Nanobody design against an acyl-CoA-binding protein

The target, an acyl-CoA-binding protein from a Deltaproteobacteria bacterium: MVLNDDFKSAAERVTQLPKRPPNDILLQLYALFKQSTVGDVTGDRPGFADFEGRAKFDAWNKLQGKSADEAKQEYISLVEKLEQDAAG

The starting nanobody (VHH): QVQLQESGGGLVQTGGSLRLSCKASGRTSIIDAMAWSRQAPGKQREFVASILLALGITYYSGSVKGRFTVSRDNAKETVYLQMNDLKPEDSAVYYCAASTSIIYLRDLSYFKYWGRGTQVTVSS

A model of the two together, with the target as the first chain:
Amino acid sequence: MVLNDDFKSAAERVTQLPKRPPNDILLQLYALFKQSTVGDVTGDRPGFADFEGRAKFDAWNKLQGKSADEAKQEYISLVEKLEQDAAG
Amino acid sequence: QVQLQESGGGLVQTGGSLRLSCKASGRTSIIDAMAWSRQAPGKQREFVASILLALGITYYSGSVKGRFTVSRDNAKETVYLQMNDLKPEDSAVYYCAASTSIIYLRDLSYFKYWGRGTQVTVSS
């Protein structure tokens, strides 16, 4: 499918961005990626001392119910915006 | 907790091949990527190869590209490193690593879980 190819291409390209995105954008990329590849979050929220793990879990949990195709499209769009911002 | 166990190291002649395995166990559902690194005596640890597990996307250092192949078997929670056309400079302890990151898969500082390593020795 073209969408799956575009999603994989976006996942490859995001690793080549010239500057590290802000933390909130990194969390959004992570959440959309997990929703796209796994679906709704499962398992327990990480322990309170694991701040990064809890942030990732919470960001993913906000996408509960979003279809894989919707999440892939949003991931692609976010990567494209980051590429446009880096170019401009 | 995630535990990583490497296997398959050994002694091999120049030009030979060797296949390393790394079995992940424990809370493996939190792992998004796995990598191989190596460290020769007196040298800094270096990135060798990595793989984004969900999509099978792979990354290689320039020194091994074209000779080494990383692959995964998600059902067995195992990654492999096929090493072909081995050279004496490939001699090192090879370490398996795992990350909860989906970006920066060439940067070993993002890999939180590490195996004990397996020795690879390439003789001339």

The site is mostly helical. In the starting model, the binder's CDR2 lies against target Phe7, Lys8, Ala11, Glu12, Phe33 and Thr37, while CDR1 meets target Lys34. CDR3 reaches target Val14, Phe33, Glu52 and Lys56, as well as Arg20 in an adjoining loop. Residues are numbered sequentially along each chain, with no antibody numbering scheme.

Every structure and outcome here is computed, and nothing has been measured. Each trial is made on the working design, the best so far, and compared with it.

1. Asp32Glu lengthens a CDR1 residue that rests against target Lys34 and forms a salt bridge with it. Computed binding goes up, and the mutation enters the working design. Glu32 keeps both interactions and also reaches target Tyr30, while binder Ile103 and Tyr104 gain contact with target Leu26 and Pro21, respectively. The extra methylene probably lets the acid hold its lysine while the binder settles more closely.

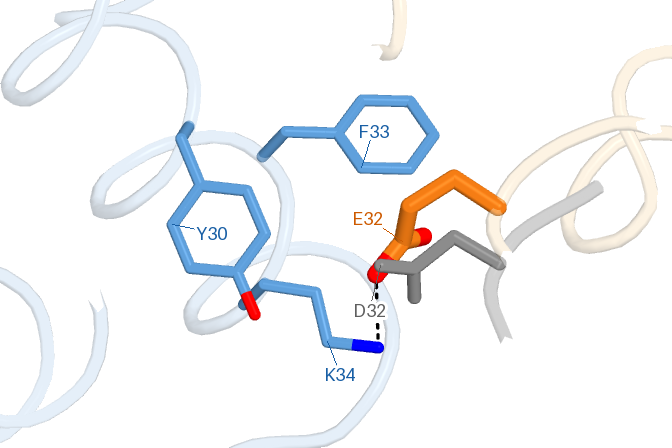
Asp32Glu is shown with the old side chain in gray, the new one in orange, and target Tyr30, Phe33 and Lys34 in blue. Dashes in these pictures mark polar contacts in a single prediction; the text follows the consensus of the predictions, so the two can differ.

2. Leu52Tyr and Tyr104Phe are made together. In CDR2, Leu52 touches target Phe33; in CDR3, Tyr104 lies against target Thr15, Leu17, Arg20 and Pro21 and hydrogen-bonds to the backbone of Leu17, Lys19 and Arg20. The result is a large predicted loss. The binder cannot be placed reliably, so its new contacts are unknown. Crowding at position 52 and removal of the hydroxyl at 104 are both plausible causes, which this trial cannot separate.

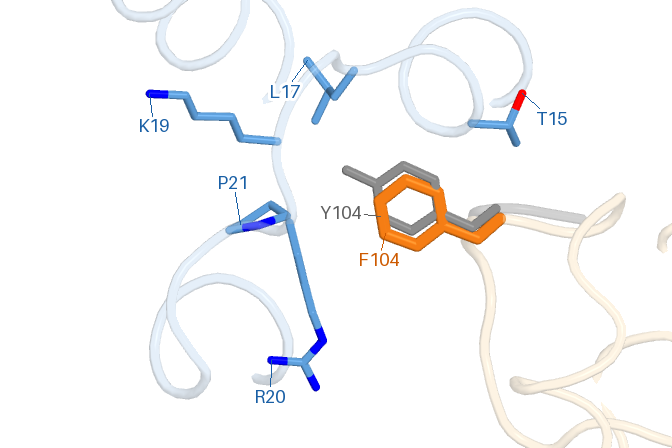
Tyr104Phe is shown with target Thr15, Leu17, Lys19, Arg20 and Pro21.

3. Thr100Phe replaces a CDR3 residue that hydrogen-bonds to target Lys56 through both backbone and side chain. The variant is expected to be a weaker binder. Only the backbone bond survives, and binder Tyr110 and Lys112 lose their links to target Arg20 and Glu52, respectively. A bulky nonpolar ring seems to unsettle this charged part of the interface.

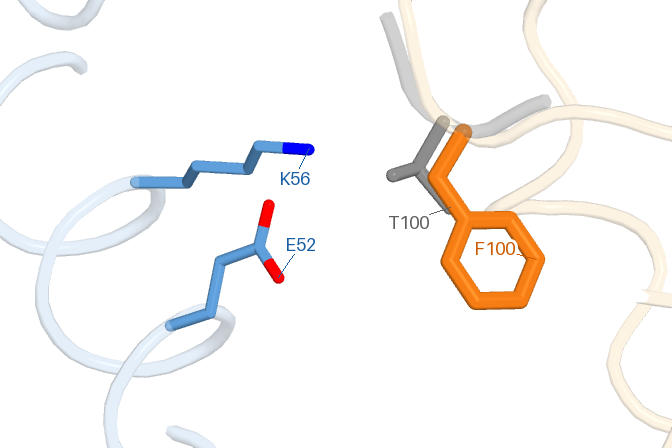
Thr100Phe appears beside target Glu52 and Lys56.

4. Tyr110Trp alters a CDR3 residue that hydrogen-bonds to target Arg20. Computed binding stays about level, and the mutation is not kept. Trp110 lies against the arginine instead, so contact with the broad indole ring may make up for the missing bond.

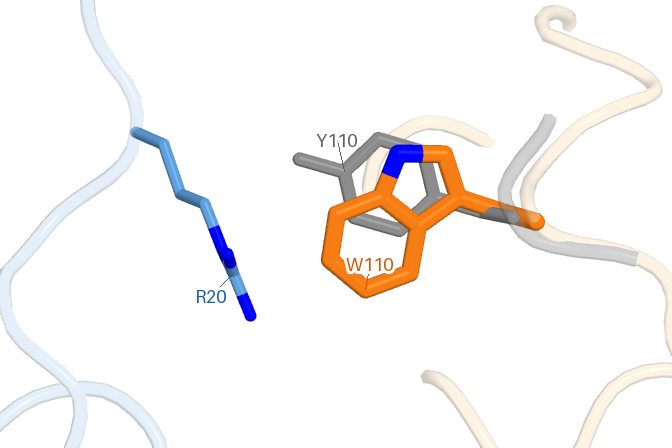
Tyr110Trp is drawn with target Arg20.

5. Ile57Lys puts a charge in CDR2, where isoleucine leans on target Lys8 and Glu12. It is predicted to be severely damaging. No dependable model of the complex emerges, so any explanation is tentative. Isoleucine probably covers the hydrocarbon stems of these charged residues, whereas lysine brings a charge that is costly to bury and could repel target Lys8.

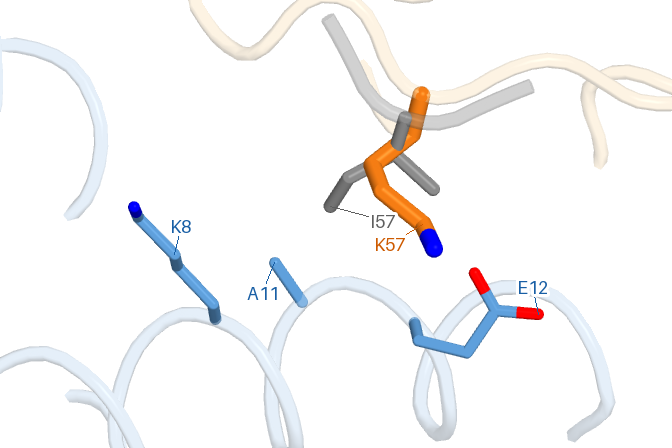
Ile57Lys is shown with target Lys8, Ala11 and Glu12.

6. Leu52Phe enlarges the CDR2 leucine that touches target Phe33. Computed binding goes down sharply. Phe52 reaches target Ala11 as well as Phe33, but binder Glu32 loses its packing against target Tyr30 and Lys34, and binder Ala54 leaves target Thr37. The ring likely wedges the surfaces apart, which would also fit the result with tyrosine in trial 2.

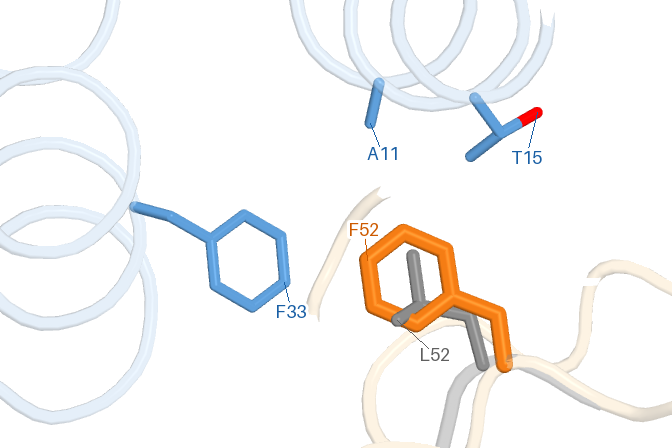
Leu52Phe appears with target Ala11, Thr15 and Phe33.

7. Ala54Pro changes a small CDR2 residue seated against target Phe33 and Thr37. The mutation is expected to reduce affinity. Pro54 keeps both neighbors, though binder Glu32 loses touch with target Tyr30. The local contacts do not explain the loss; proline's restricted backbone may bend the loop unfavorably.

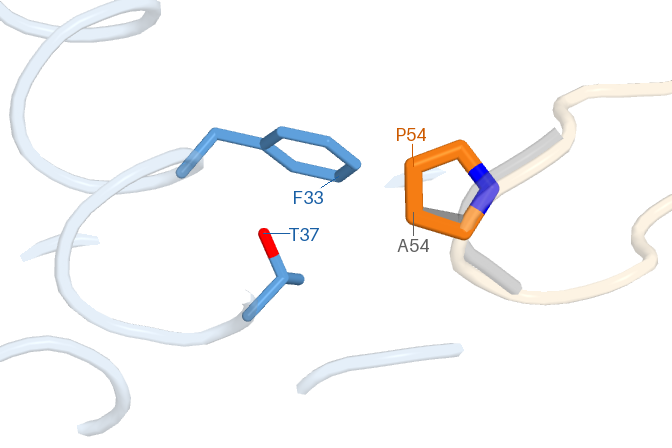
Ala54Pro is drawn beside target Phe33 and Thr37.

8. Thr100His and Tyr104Gln change two CDR3 residues, the threonine bonded to target Lys56 and the tyrosine nestled against the target's Leu17 to Pro21 loop. Together they give a predicted loss. His100 retains only the backbone bond, Gln104 merely grazes target Arg20 and Leu26, and binder Ile103 shifts from target Leu26 to Leu29. Losing the tyrosine's packing and hydrogen bonds is a likely contributor, but neither mutation is isolated.

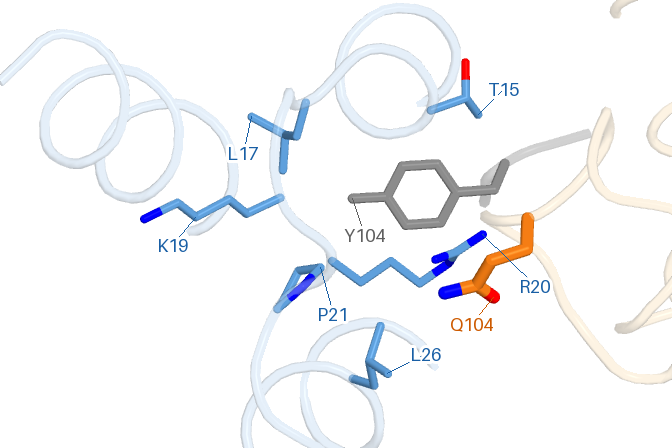
Tyr104Gln is shown with target Thr15, Leu17, Lys19, Arg20, Pro21 and Leu26.

9. Ser101Tyr enlarges a CDR3 residue that only brushes target Lys56. It is predicted to be tolerated, with no clear benefit, and serine stays. Tyr101 hydrogen-bonds to target Glu52, but binder Lys112 loses its salt bridge to that residue, and binder Tyr104 loses its hold on target Lys19 and Pro21. The new bond appears to be paid for with existing interactions.

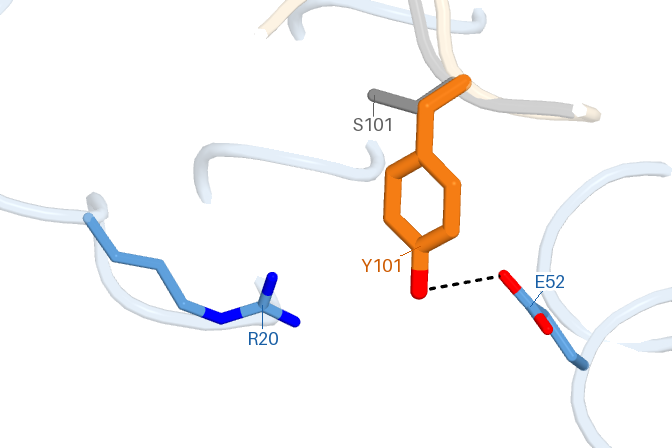
Ser101Tyr appears with target Arg20 and Glu52.

10. Lys112Arg exchanges the CDR3 residue that forms a salt bridge with target Glu52. Predicted affinity is essentially unchanged, so the working design keeps lysine. Arg112 makes the same bridge, suggesting that positive charge matters more here than the shape of the group carrying it.

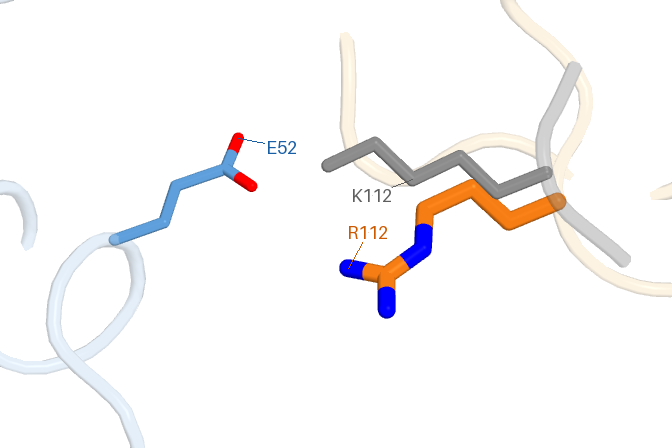
Lys112Arg is drawn with target Glu52.

11. Arg27Lys shortens a CDR1 residue that is salt-bridged to target Asp50. Computed binding hardly moves, and arginine is retained. Lys27 makes only marginal contact with the aspartate, and binder Tyr104 slips off target Pro21. The bridge probably contributes little, as is common for ion pairs that compete with water.

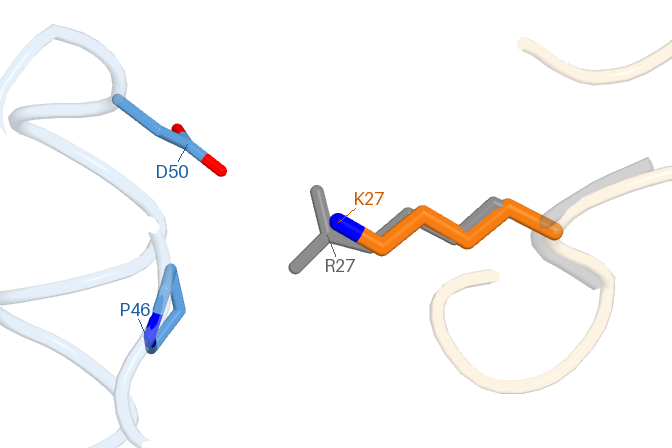
Arg27Lys is shown with target Pro46 and Asp50.

12. Tyr59Phe and Tyr110Glu are made together. In CDR2, Tyr59 touches and hydrogen-bonds to target Thr15, while in CDR3, Tyr110 hydrogen-bonds to target Arg20. The pair is predicted to be advantageous, and both join the working design. Phe59 gives up the hydrogen bond but lies against target Glu12 and Thr15, and Glu110 forms a salt bridge with Arg20. Closer packing along the helix, better charge pairing or both could account for the gain.

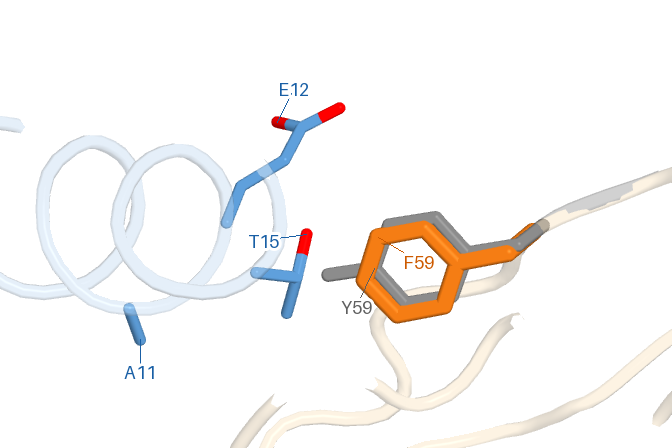
Tyr59Phe appears with target Ala11, Glu12 and Thr15.

13. Ile102Thr puts a smaller, more polar residue where CDR3 meets target Phe33. The variant is expected to bind about as well and is not carried forward. Thr102 still touches the ring, so a shorter branched side chain seems sufficient for this contact.

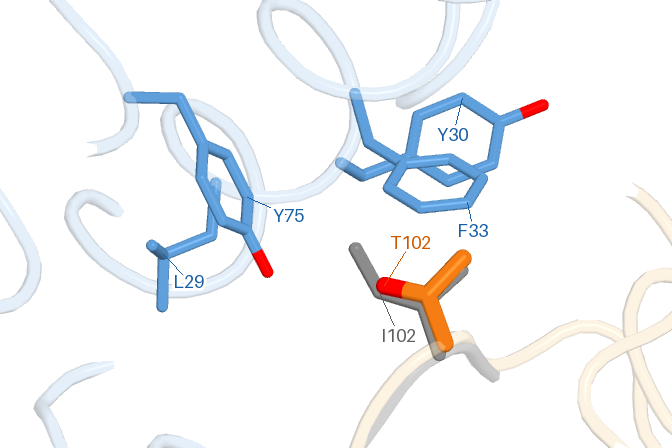
Ile102Thr is drawn with target Leu29, Tyr30, Phe33 and Tyr75.

14. Thr100Asp introduces an acid at the CDR3 position that hydrogen-bonds to target Lys56. There is no clear predicted gain or loss, and threonine stays. Asp100 keeps the backbone bond and forms a salt bridge with Lys56, but it also sits near target Glu52, and binder Glu32 loses contact with target Tyr30. Attraction to the lysine and repulsion from the glutamate may roughly cancel.

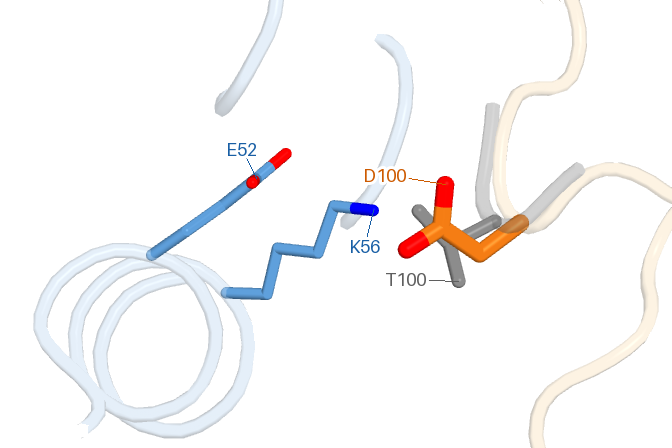
Thr100Asp is shown beside target Glu52 and Lys56.

15. Arg106Asn replaces a CDR3 residue that has no consistent contact with the target. It is expected to enhance affinity and becomes part of the working design. Asn106 settles against target Thr15, and the backbones of binder Tyr104 and Leu105 both gain hydrogen bonds to that threonine. The smaller, neutral side chain probably lets this stretch of the loop draw closer to the helix.

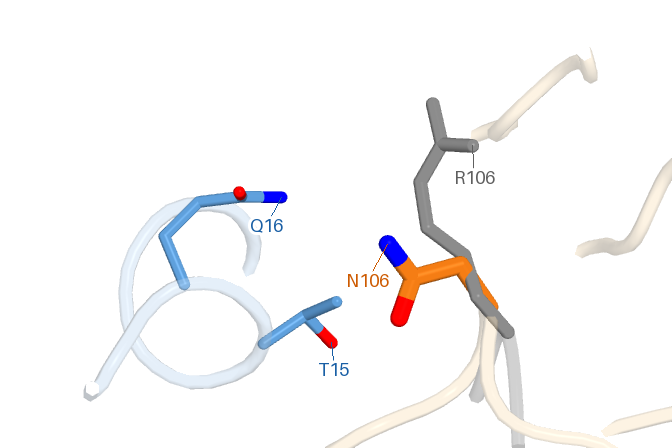
Arg106Asn appears with target Thr15 and Gln16.

16. Glu32His changes the CDR1 glutamate that lies against target Tyr30 and Lys34 and pairs with the lysine's charge. Computed binding goes down. His32 touches both residues and adds a hydrogen bond to Tyr30, but the salt bridge is gone. The new bond apparently cannot replace a negative charge beside Lys34.

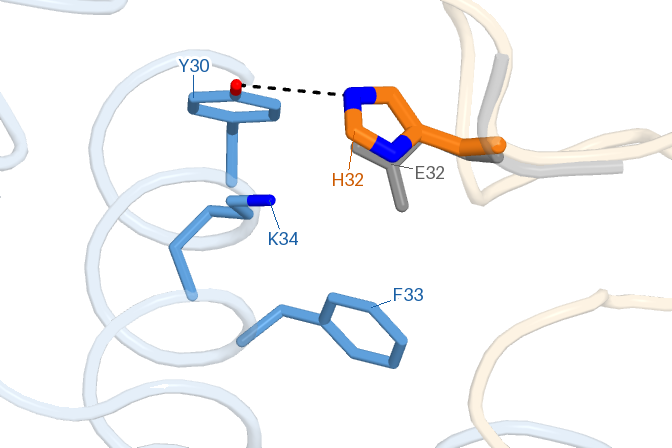
Glu32His is drawn with target Tyr30, Phe33 and Lys34.

17. Leu55Trp enlarges a CDR2 residue tucked among target Phe7, Lys8 and Phe33. This variant is expected to be a much weaker binder. Trp55 keeps Phe7 and Lys8 and reaches target Asn4, Thr37 and Lys72, but leaves Phe33. Binder Ile57 and Asn106 also lose target Ala11 and Thr15, respectively. The indole seems too large for the leucine's place, finding new neighbors at the expense of the overall fit.

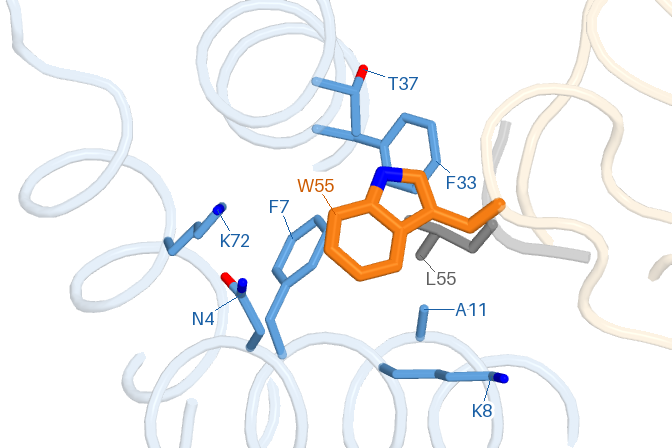
Leu55Trp is shown with target Asn4, Phe7, Lys8, Ala11, Phe33, Thr37 and Lys72.

18. Arg27Gly and Ile103Leu come as a pair. In CDR1, Arg27 bridges to target Asp50, and in CDR3, Ile103 sits against target Val14 and Leu26. A large predicted loss follows. Gly27 makes no lasting contact, and Leu103 keeps only Val14. The backbone bonds from binder Tyr104 and Leu105 to target Thr15 disappear, as does the bond from Tyr104 to the target's Arg20 backbone. Since the Asp50 bridge seems dispensable in trial 11, altered branching at 103 may be displacing CDR3, but glycine could also loosen CDR1, and the cause remains open.

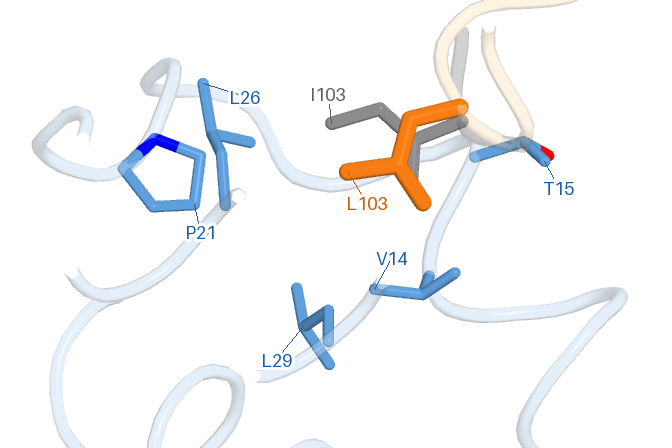
Ile103Leu appears with target Val14, Thr15, Pro21, Leu26 and Leu29.

19. Leu105Tyr changes a CDR3 residue whose backbone hydrogen-bonds to target Thr15. It is predicted to be tolerated without a clear gain, and leucine stays. In place of that bond, Tyr105 rests against Thr15 and hydrogen-bonds to the backbone of target Ala11, while binder Thr100 loses its side-chain bond to target Lys56. These exchanges appear to balance.

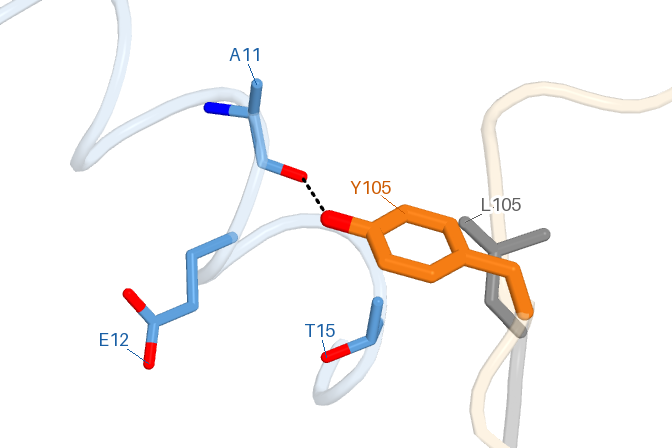
Leu105Tyr is drawn with target Ala11, Glu12 and Thr15.

The best design overall is the working design from trial 15, carrying Asp32Glu, Tyr59Phe, Arg106Asn and Tyr110Glu. It is expected to be a much stronger binder than the starting nanobody, and its interface is modelled with confidence.

Its sequence: QVQLQESGGGLVQTGGSLRLSCKASGRTSIIEAMAWSRQAPGKQREFVASILLALGITFYSGSVKGRFTVSRDNAKETVYLQMNDLKPEDSAVYYCAASTSIIYLNDLSEFKYWGRGTQVTVSS

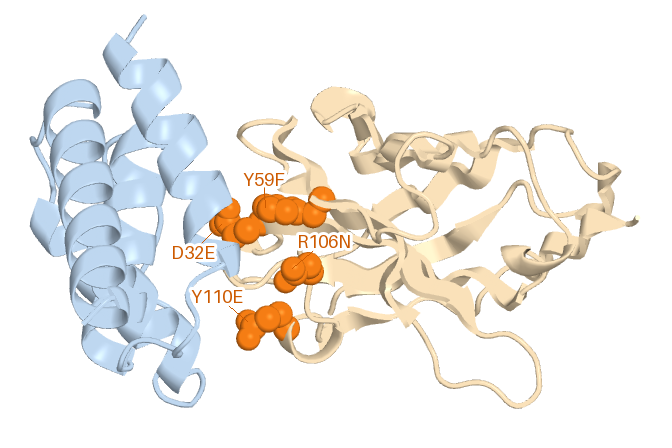
The final complex is shown with the target in pale blue, the binder in pale orange, and the side chains that differ from the start as orange spheres.

Around target Phe7, Ala11 and Phe33, the predictions favor compact nonpolar side chains in CDR2: Leu52, Ala54, Leu55 and Ile57. They argue against aromatic rings at 52 and tryptophan at 55, even where these touch more of the target, and against proline at 54 and lysine at 57.

Along the end of that first helix and the following loop, from target Val14 to Pro21, the predictions favor a closely seated CDR3. Binder Ile103 supplies nonpolar contact and Tyr104 supplies a ring with a hydroxyl, although each is changed only alongside another mutation. Small, neutral asparagine is preferred to arginine at binder position 106. Binder Phe59 beside target Thr15 and binder Glu110 opposite target Arg20 are favored as a pair.

Among the other polar contacts, the clearest predicted preference is for glutamate at binder position 32, facing target Lys34. Binder position 100 suits a small polar residue that can engage target Lys56, and a bulky ring there is best avoided. Binder positions 27, 101, 102, 105 and 112 each accept a substitution with little computed change, so they appear to offer the most latitude, provided CDR2 and the tip of CDR3 stay seated.